# Designing a minibinder against a DUF47 protein

The target is a DUF47 domain-containing protein from unclassified Armatimonadota.

Target sequence: MGLRLIPREEKFFDLFVQQAENVLEGARQLKDLLENYTDLEQKRMLIEKTESNGDEIAHRIIEKLNTTFSTPMDREDIHALTSALDDILDLINGTAQRLHLYRVNNITPEAVKLANIILRATEETLALTQNLENMKQPKNMKARWIEVNRLENEGDAVSRAAIAGLFENETNPIEVIKWKELYEHLETATDKCEDAANIVEAVVLKNA

Starting binder: MSEEEREEILAAIRYLRRQRKRVRRLRRAIRRSPISPEAKEELDDVLSAEADTFLEEINRLIDLLIQ

The two are predicted to dock like this:
Amino acid sequence: MGLRLIPREEKFFDLFVQQAENVLEGARQLKDLLENYTDLEQKRMLIEKTESNGDEIAHRIIEKLNTTFSTPMDREDIHALTSALDDILDLINGTAQRLHLYRVNNITPEAVKLANIILRATEETLALTQNLENMKQPKNMKARWIEVNRLENEGDAVSRAAIAGLFENETNPIEVIKWKELYEHLETATDKCEDAANIVEAVVLKNA
Amino acid sequence: MSEEEREEILAAIRYLRRQRKRVRRLRRAIRRSPISPEAKEELDDVLSAEADTFLEEINRLIDLLIQ
């Protein structure tokens, strides 16, 4: 008597939720790293592991897309949402890698603010993704779309002020280069959260 | 609302989101440029207001779809 292989296939929606949960964990790890700037090697490796897990989930979504005849939403939207969620993790991991590579000694209050904004944006993104399969309550989802837009605006404002402060107050041009790149990475993560929210919005509005 | 009207509103939202994203890219390019800080701030204020106008119209169109 041989083992019977029973095909089990997670829905695209389940994979998106798993990825959004993984993105939220990456944001938590980034917030902890920046607020409690100790044990950089251990915390960086946790973020790297989370990013690696995210790559695996993204790969599973793309392989499923390539082997699925009929999809529950436009293939273009599946691709776009997968890419947007993966980009958030790439930017979180890229920030952690740059802290190591540039031997950053001290974290700025502005970086901590941006990490908190990213965390809040990824919380909203998860909530939107969790409701993606059930497209029946767009009113509740609209408030979340608005909040993600507000968070991206806040991230842009914090980043802009932080970069202006670097050019005004920082005398070491090496520190200006390091922190300008770090702030741009962090702000771009909020932009990618908004991209993911906009894709969910488009899917919901098409099917509502 | 007819399906045709719904599709026109969805297309308008997509268009406005593309324009808002183009404005954000331009604002980032201006931040990197070698022009004066005063010029950067003036251009950023104008472009920020334009992006806000796009967002307001997007939200109005969403309201039409979810009434």

Every structure and every shift in binding here comes from prediction, not measurement.

## The two binder helices

Step 1. Would you expect changing the binder's arginine 17 to valine, arginine 28 to lysine and proline 34 to glycine to help it engage the target?

Prediction: No, it should hinder engagement. On helix 1, Val17 still touches target Asn198 but loses arginine's hydrogen bond to it and salt bridge to Glu201. Lys28 keeps target Asp191 and adds Glu187, while loop position 34 makes no lasting contact either way. No single change can be blamed. The template, meaning the best design so far, remains the starting binder.

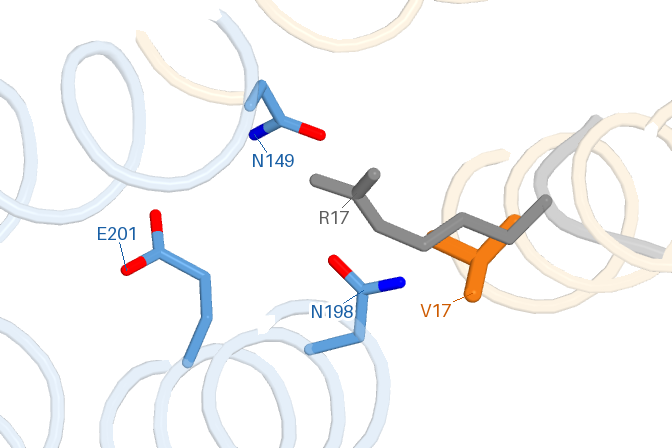
Arginine 17 to valine near target Asn198 and Glu201, with the old side chain gray, the new one orange and target residues blue. The close-ups each come from a single predicted structure, whose polar contacts are dashed; the text counts only contacts that most of the models share.

Step 2. Were the binder to carry isoleucine 62 to arginine, how would it fare?

Prediction: Likely worse than the template. On helix 2, Ile62 rests against target Lys142, Glu201 and Leu205. Arginine pairs with Glu201 and reaches Trp145 but leaves Lys142 and Leu205, suggesting that a salt bridge cannot replace isoleucine's nonpolar fit.

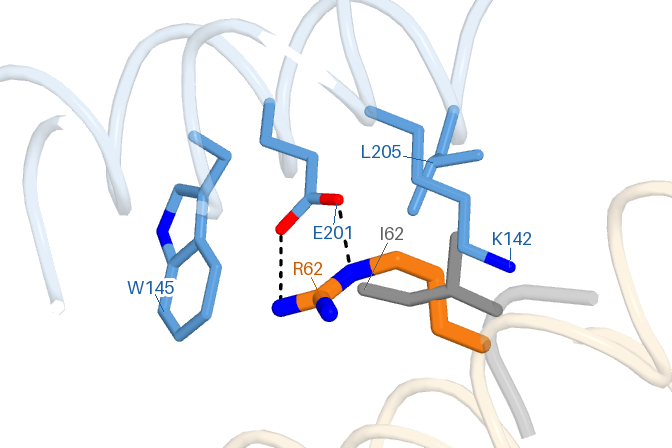
Isoleucine 62 to arginine among target Lys142, Trp145, Glu201 and Leu205.

Step 3. Does binding rise after changing arginine 17 to tyrosine, arginine 31 to aspartate and aspartate 63 to tyrosine?

Prediction: No, it falls steeply, and no reliable complex emerges. The original residues pair with target Glu201, Asp156 and Lys142, respectively. Losing those charge matches may contribute.

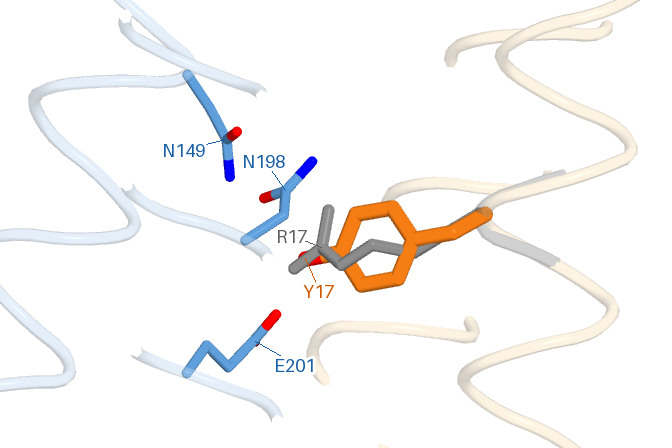
Arginine 17 to tyrosine, overlaid on the template's pose near target Asn198 and Glu201.

Step 4. Would dropping the variant with isoleucine 13 to lysine, arginine 28 to glutamate and isoleucine 66 to glutamine mean missing a better binder?

Prediction: No, drop it; binding declines sharply, and the binder's placement is uncertain. In the template, Ile13 grazes target Leu205, Arg28 pairs with target Asp191, and Ile66 lies against target Pro138 and Lys139. Glu28 could turn attraction into repulsion.

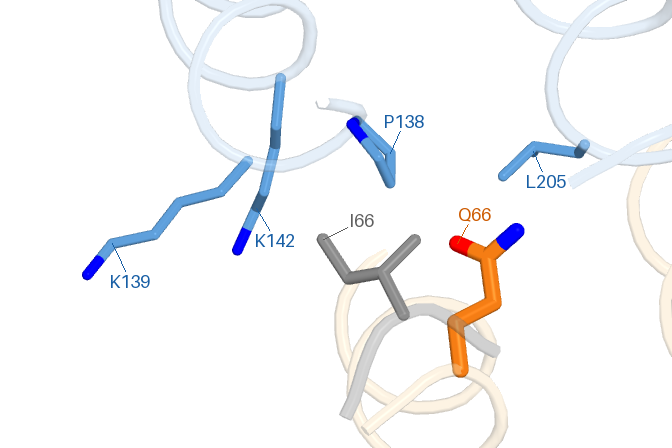
Isoleucine 66 to glutamine, overlaid on the template's pose near target Pro138 and Lys139.

Step 5. Is binding gained or reduced with arginine 20 to methionine, arginine 28 to proline and aspartate 63 to arginine?

Prediction: Greatly reduced, with no dependable bound structure. The changes remove the charges that pair these positions with target Glu194, Asp191 and Lys142. Proline may also distort helix 1.

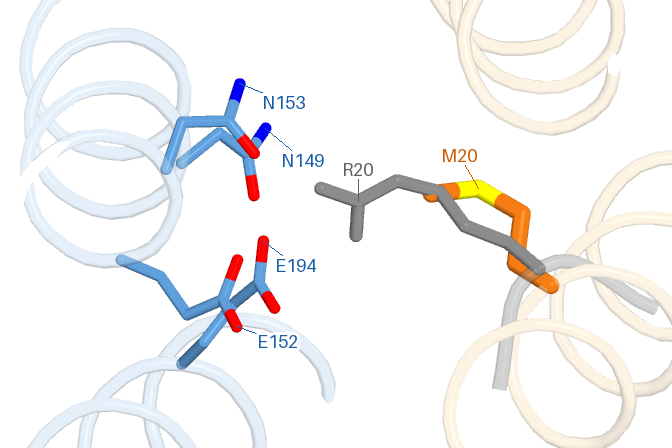
Arginine 20 to methionine, overlaid on the template's pose near target Glu152 and Glu194.

Step 6. What happens to binding with arginine 20 to lysine, glutamate 41 to aspartate and leucine 55 to phenylalanine?

Prediction: Binding probably improves. Lys20 keeps the salt bridge to target Glu194 and adds a hydrogen bond to Asn149. Asp41 pairs with target Arg160, where glutamate had no stable partner. Phe55 retains leucine's contact with target Asn149, and its broader ring also covers Ile146. Any of these could help, and all three enter the template.

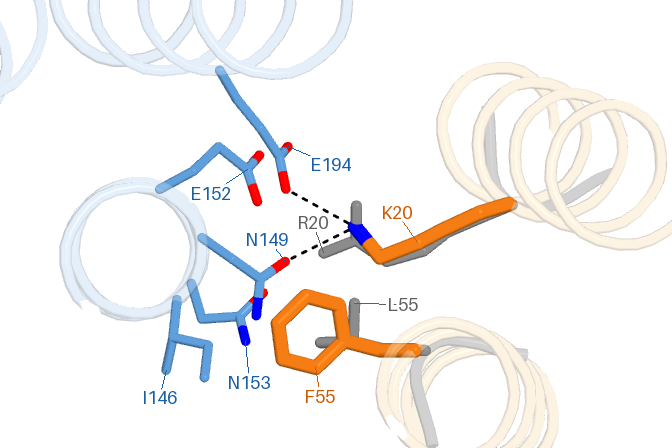
Arginine 20 to lysine and leucine 55 to phenylalanine near target Ile146, Asn149 and Glu194.

## Around target Arg160 and the acidic patch

Step 7. Would you expect isoleucine 13 to tyrosine, arginine 17 to phenylalanine and aspartate 44 to tryptophan to help?

Prediction: No, they should hinder engagement. Tyr13 lies against target Glu201, Ala202 and Leu205, a surface isoleucine only brushes. Phe17 meets target Asp195 and Asn198, and Trp44 meets target Asp156 and Arg160. However, position 17 loses its salt bridge to Glu201, and position 44 its bridge to Arg160. More aromatic contact evidently guarantees no gain.

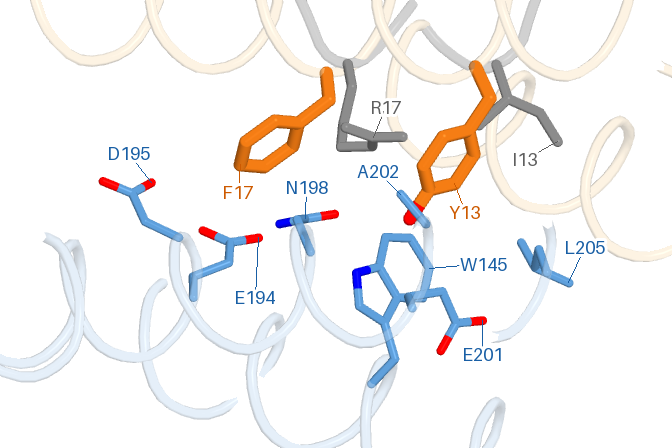
Isoleucine 13 to tyrosine and arginine 17 to phenylalanine near target Asn198, Glu201 and Leu205.

Step 8. How would the binder fare with aspartate 44 to glutamate?

Prediction: Likely worse than the template. Glu44 keeps the salt bridge to target Arg160 but no longer nestles against it, and binder Asp41 loses its own bridge there. The shorter acid seems to fit this shared site better.

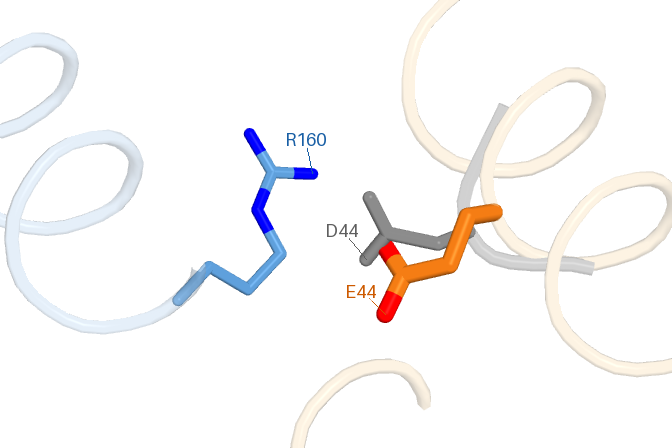
Aspartate 44 to glutamate beside target Arg160.

Step 9. Does binding rise after changing arginine 24 to histidine, phenylalanine 55 to tryptophan and isoleucine 66 to phenylalanine?

Prediction: No, it falls sharply, and the binder cannot be placed reliably. Short, mostly neutral histidine is unlikely to replace Arg24's salt bridges to target Asp191, Glu194 and Asp195. The bulkier residues at 55 and 66 might also crowd target Ile146 and Pro138.

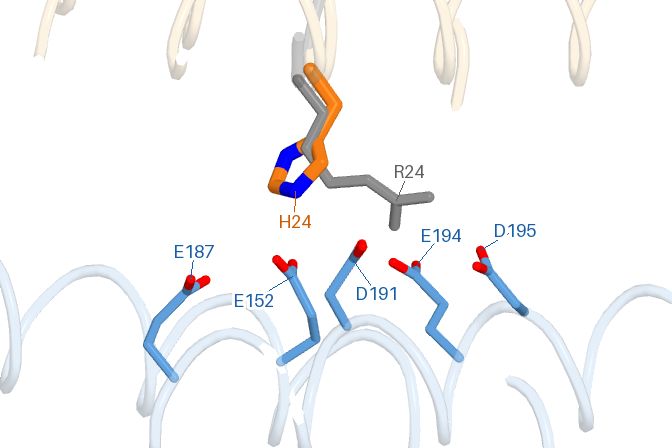
Arginine 24 to histidine near target Asp191, Glu194 and Asp195.

Step 10. Would skipping the variant with arginine 17 to serine, arginine 27 to asparagine and arginine 31 to histidine mean missing a better binder?

Prediction: No, binding declines greatly. Ser17 loses hold of target Asn198 and Glu201. Positions 27 and 31 both give up salt bridges to target Asp156, although His31 hydrogen-bonds to target Arg160. Easing repulsion near Arg160 apparently cannot offset the losses.

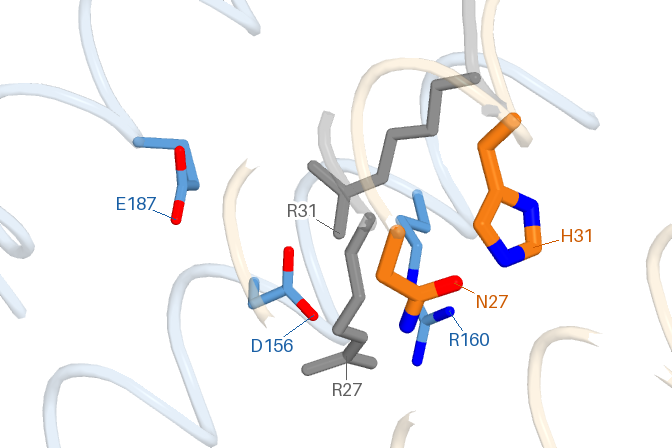
Arginine 31 to histidine and arginine 27 to asparagine near target Asp156 and Arg160.

## Around target Trp145, Leu205 and neighboring acids

Step 11. Is binding gained or reduced with isoleucine 62 to arginine on the current template?

Prediction: Reduced. Arg62 again pairs with target Glu201 and leaves Lys142, while binder Asn59 loses contact with target Lys142 and Ile146. The Leu205 contact survives this time, so its loss cannot explain both results.

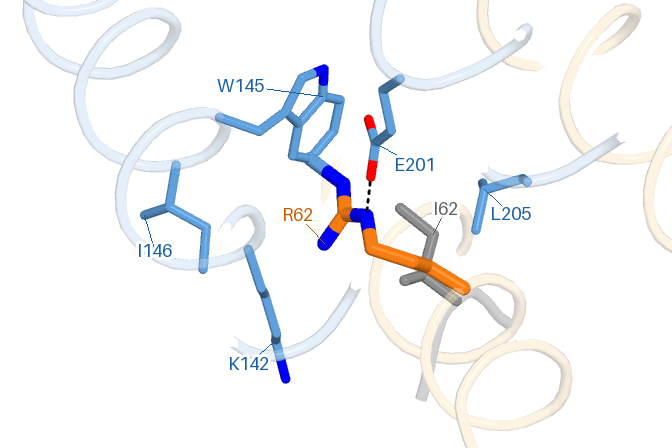
Isoleucine 62 to arginine near target Lys142, Trp145, Ile146 and Glu201.

Step 12. What happens to binding with glutamate 7 to glutamine, arginine 24 to lysine and phenylalanine 55 to glutamine?

Prediction: Binding probably deteriorates severely. Position 7 has no regular partner before or after. Lys24 swaps target Asp195 for Glu152 and keeps bridges to Asp191 and Glu194, but no longer presses against Asp191. Gln55 loses target Ile146. Poorer packing at either site could matter.

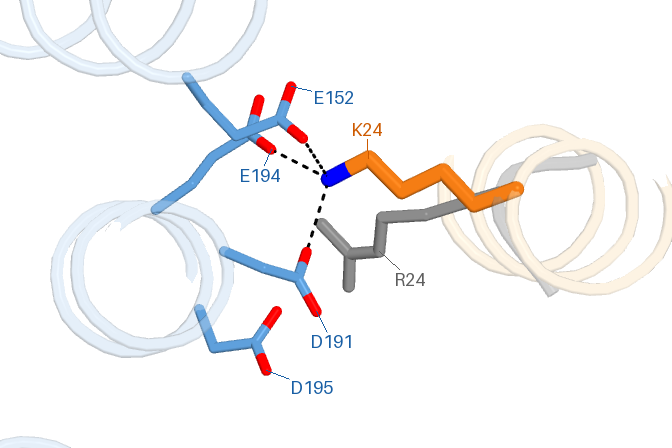
Arginine 24 to lysine among target Glu152, Asp191, Glu194 and Asp195.

Step 13. Would you expect arginine 6 to phenylalanine, isoleucine 62 to lysine and leucine 65 to phenylalanine to help?

Prediction: No, they should strongly hinder engagement, and no trustworthy complex results. Phenylalanine cannot reproduce Arg6's hydrogen bonds to the target backbone at Leu205 and Ala208. Lys62 brings a like charge toward target Lys142, and Phe65 may fit target Leu205 less well than leucine does.

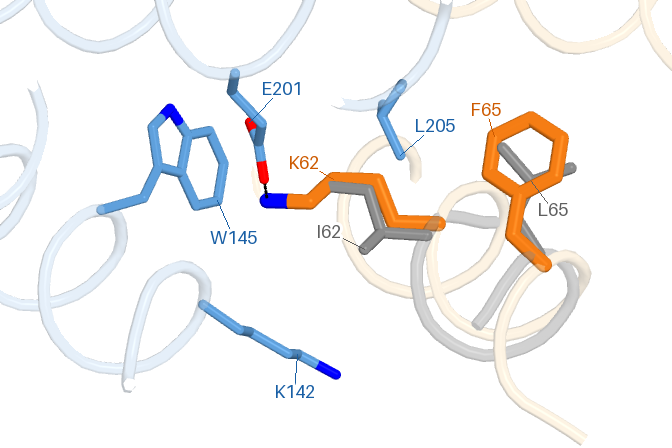
Isoleucine 62 to lysine and leucine 65 to phenylalanine near target Lys142 and Leu205.

Step 14. Were the binder to carry arginine 17 to leucine, how would it fare?

Prediction: Likely better than the template. Leu17 gives up the salt bridge to target Glu201, keeps Asn198 and gains Trp145. Binder Arg14 also picks up target Asp77 and Ala202. Nonpolar contact with Trp145, which neither Val17 nor Phe17 shows, may outweigh the lost bridge. This change joins the template.

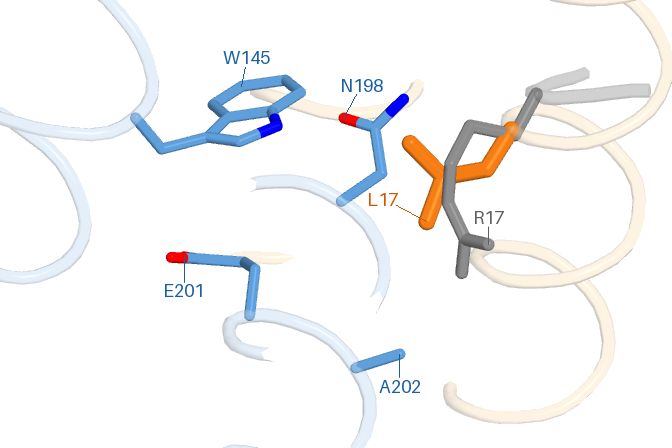
Arginine 17 to leucine near target Trp145, Asn198 and Glu201.

Step 15. Does binding rise after changing arginine 14 to glutamate, arginine 24 to glycine and phenylalanine 55 to tyrosine?

Prediction: No, it falls. Glu14 trades target Asp77 and Ala202 for Lys206. Gly24 loses target Asp191, Glu194 and Asp195 and may loosen the helix. Tyr55 keeps target Trp145 and Asn149 but leaves Ile146. Their effects cannot be separated.

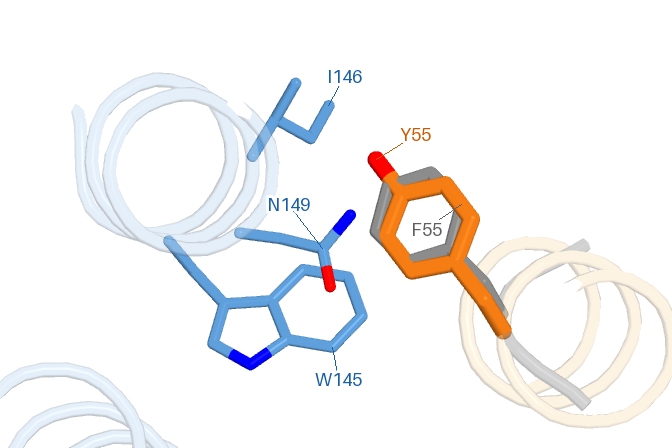
Phenylalanine 55 to tyrosine near target Trp145, Ile146 and Asn149.

Step 16. Would leaving out isoleucine 62 to tyrosine mean missing a better binder?

Prediction: No, binding declines steeply. Tyr62 keeps isoleucine's partners and adds hydrogen bonds to target Glu201 and the Lys142 backbone, so the local contacts do not explain the result. Its bulk may shift the binder, since Arg14 loses target Ala202 and Arg28 loses target Glu152 and Asp156.

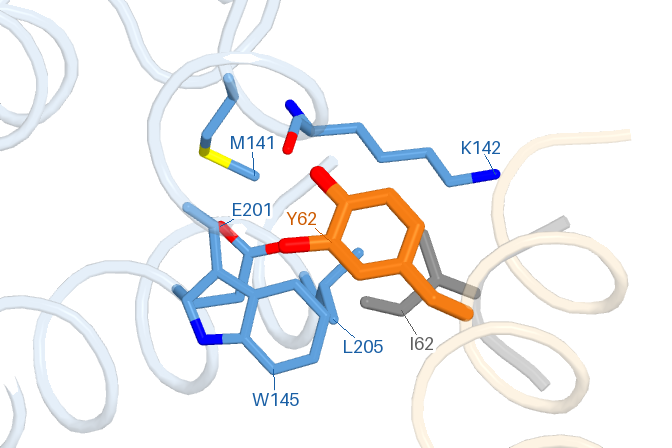
Isoleucine 62 to tyrosine among target Lys142, Trp145, Glu201 and Leu205.

## The whole interface

The best design, predicted to bind far better than the start, comes from step 14. It carries arginine 17 to leucine, arginine 20 to lysine, glutamate 41 to aspartate and leucine 55 to phenylalanine.

Final binder: MSEEEREEILAAIRYLLRQKKRVRRLRRAIRRSPISPEAKDELDDVLSAEADTFFEEINRLIDLLIQ

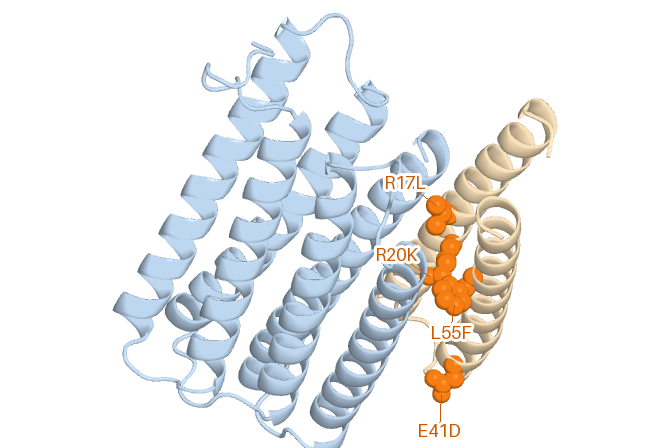
The final complex, with the target pale blue, the binder pale orange and the changed side chains as orange spheres.

On binder helix 1, the predictions favor positive side chains at 20, 21, 24, 27, 28 and 31, facing the target's acidic patch, and leucine at 17 against target Trp145. On helix 2, they favor compact, nonpolar isoleucine at 62 and a short acid at 44 beside target Arg160. Phe55, against target Trp145 and Ile146, is favored together with Lys20 and Asp41, though their separate contributions are unknown.

The predictions argue against charged or aromatic residues at 62 and a longer side chain at 44. On the less direct evidence of combined changes, they also discourage stripping positive charge from 24, 27, 28 or 31. An added salt bridge or hydrogen bond appears to be a poor trade wherever it disturbs close packing.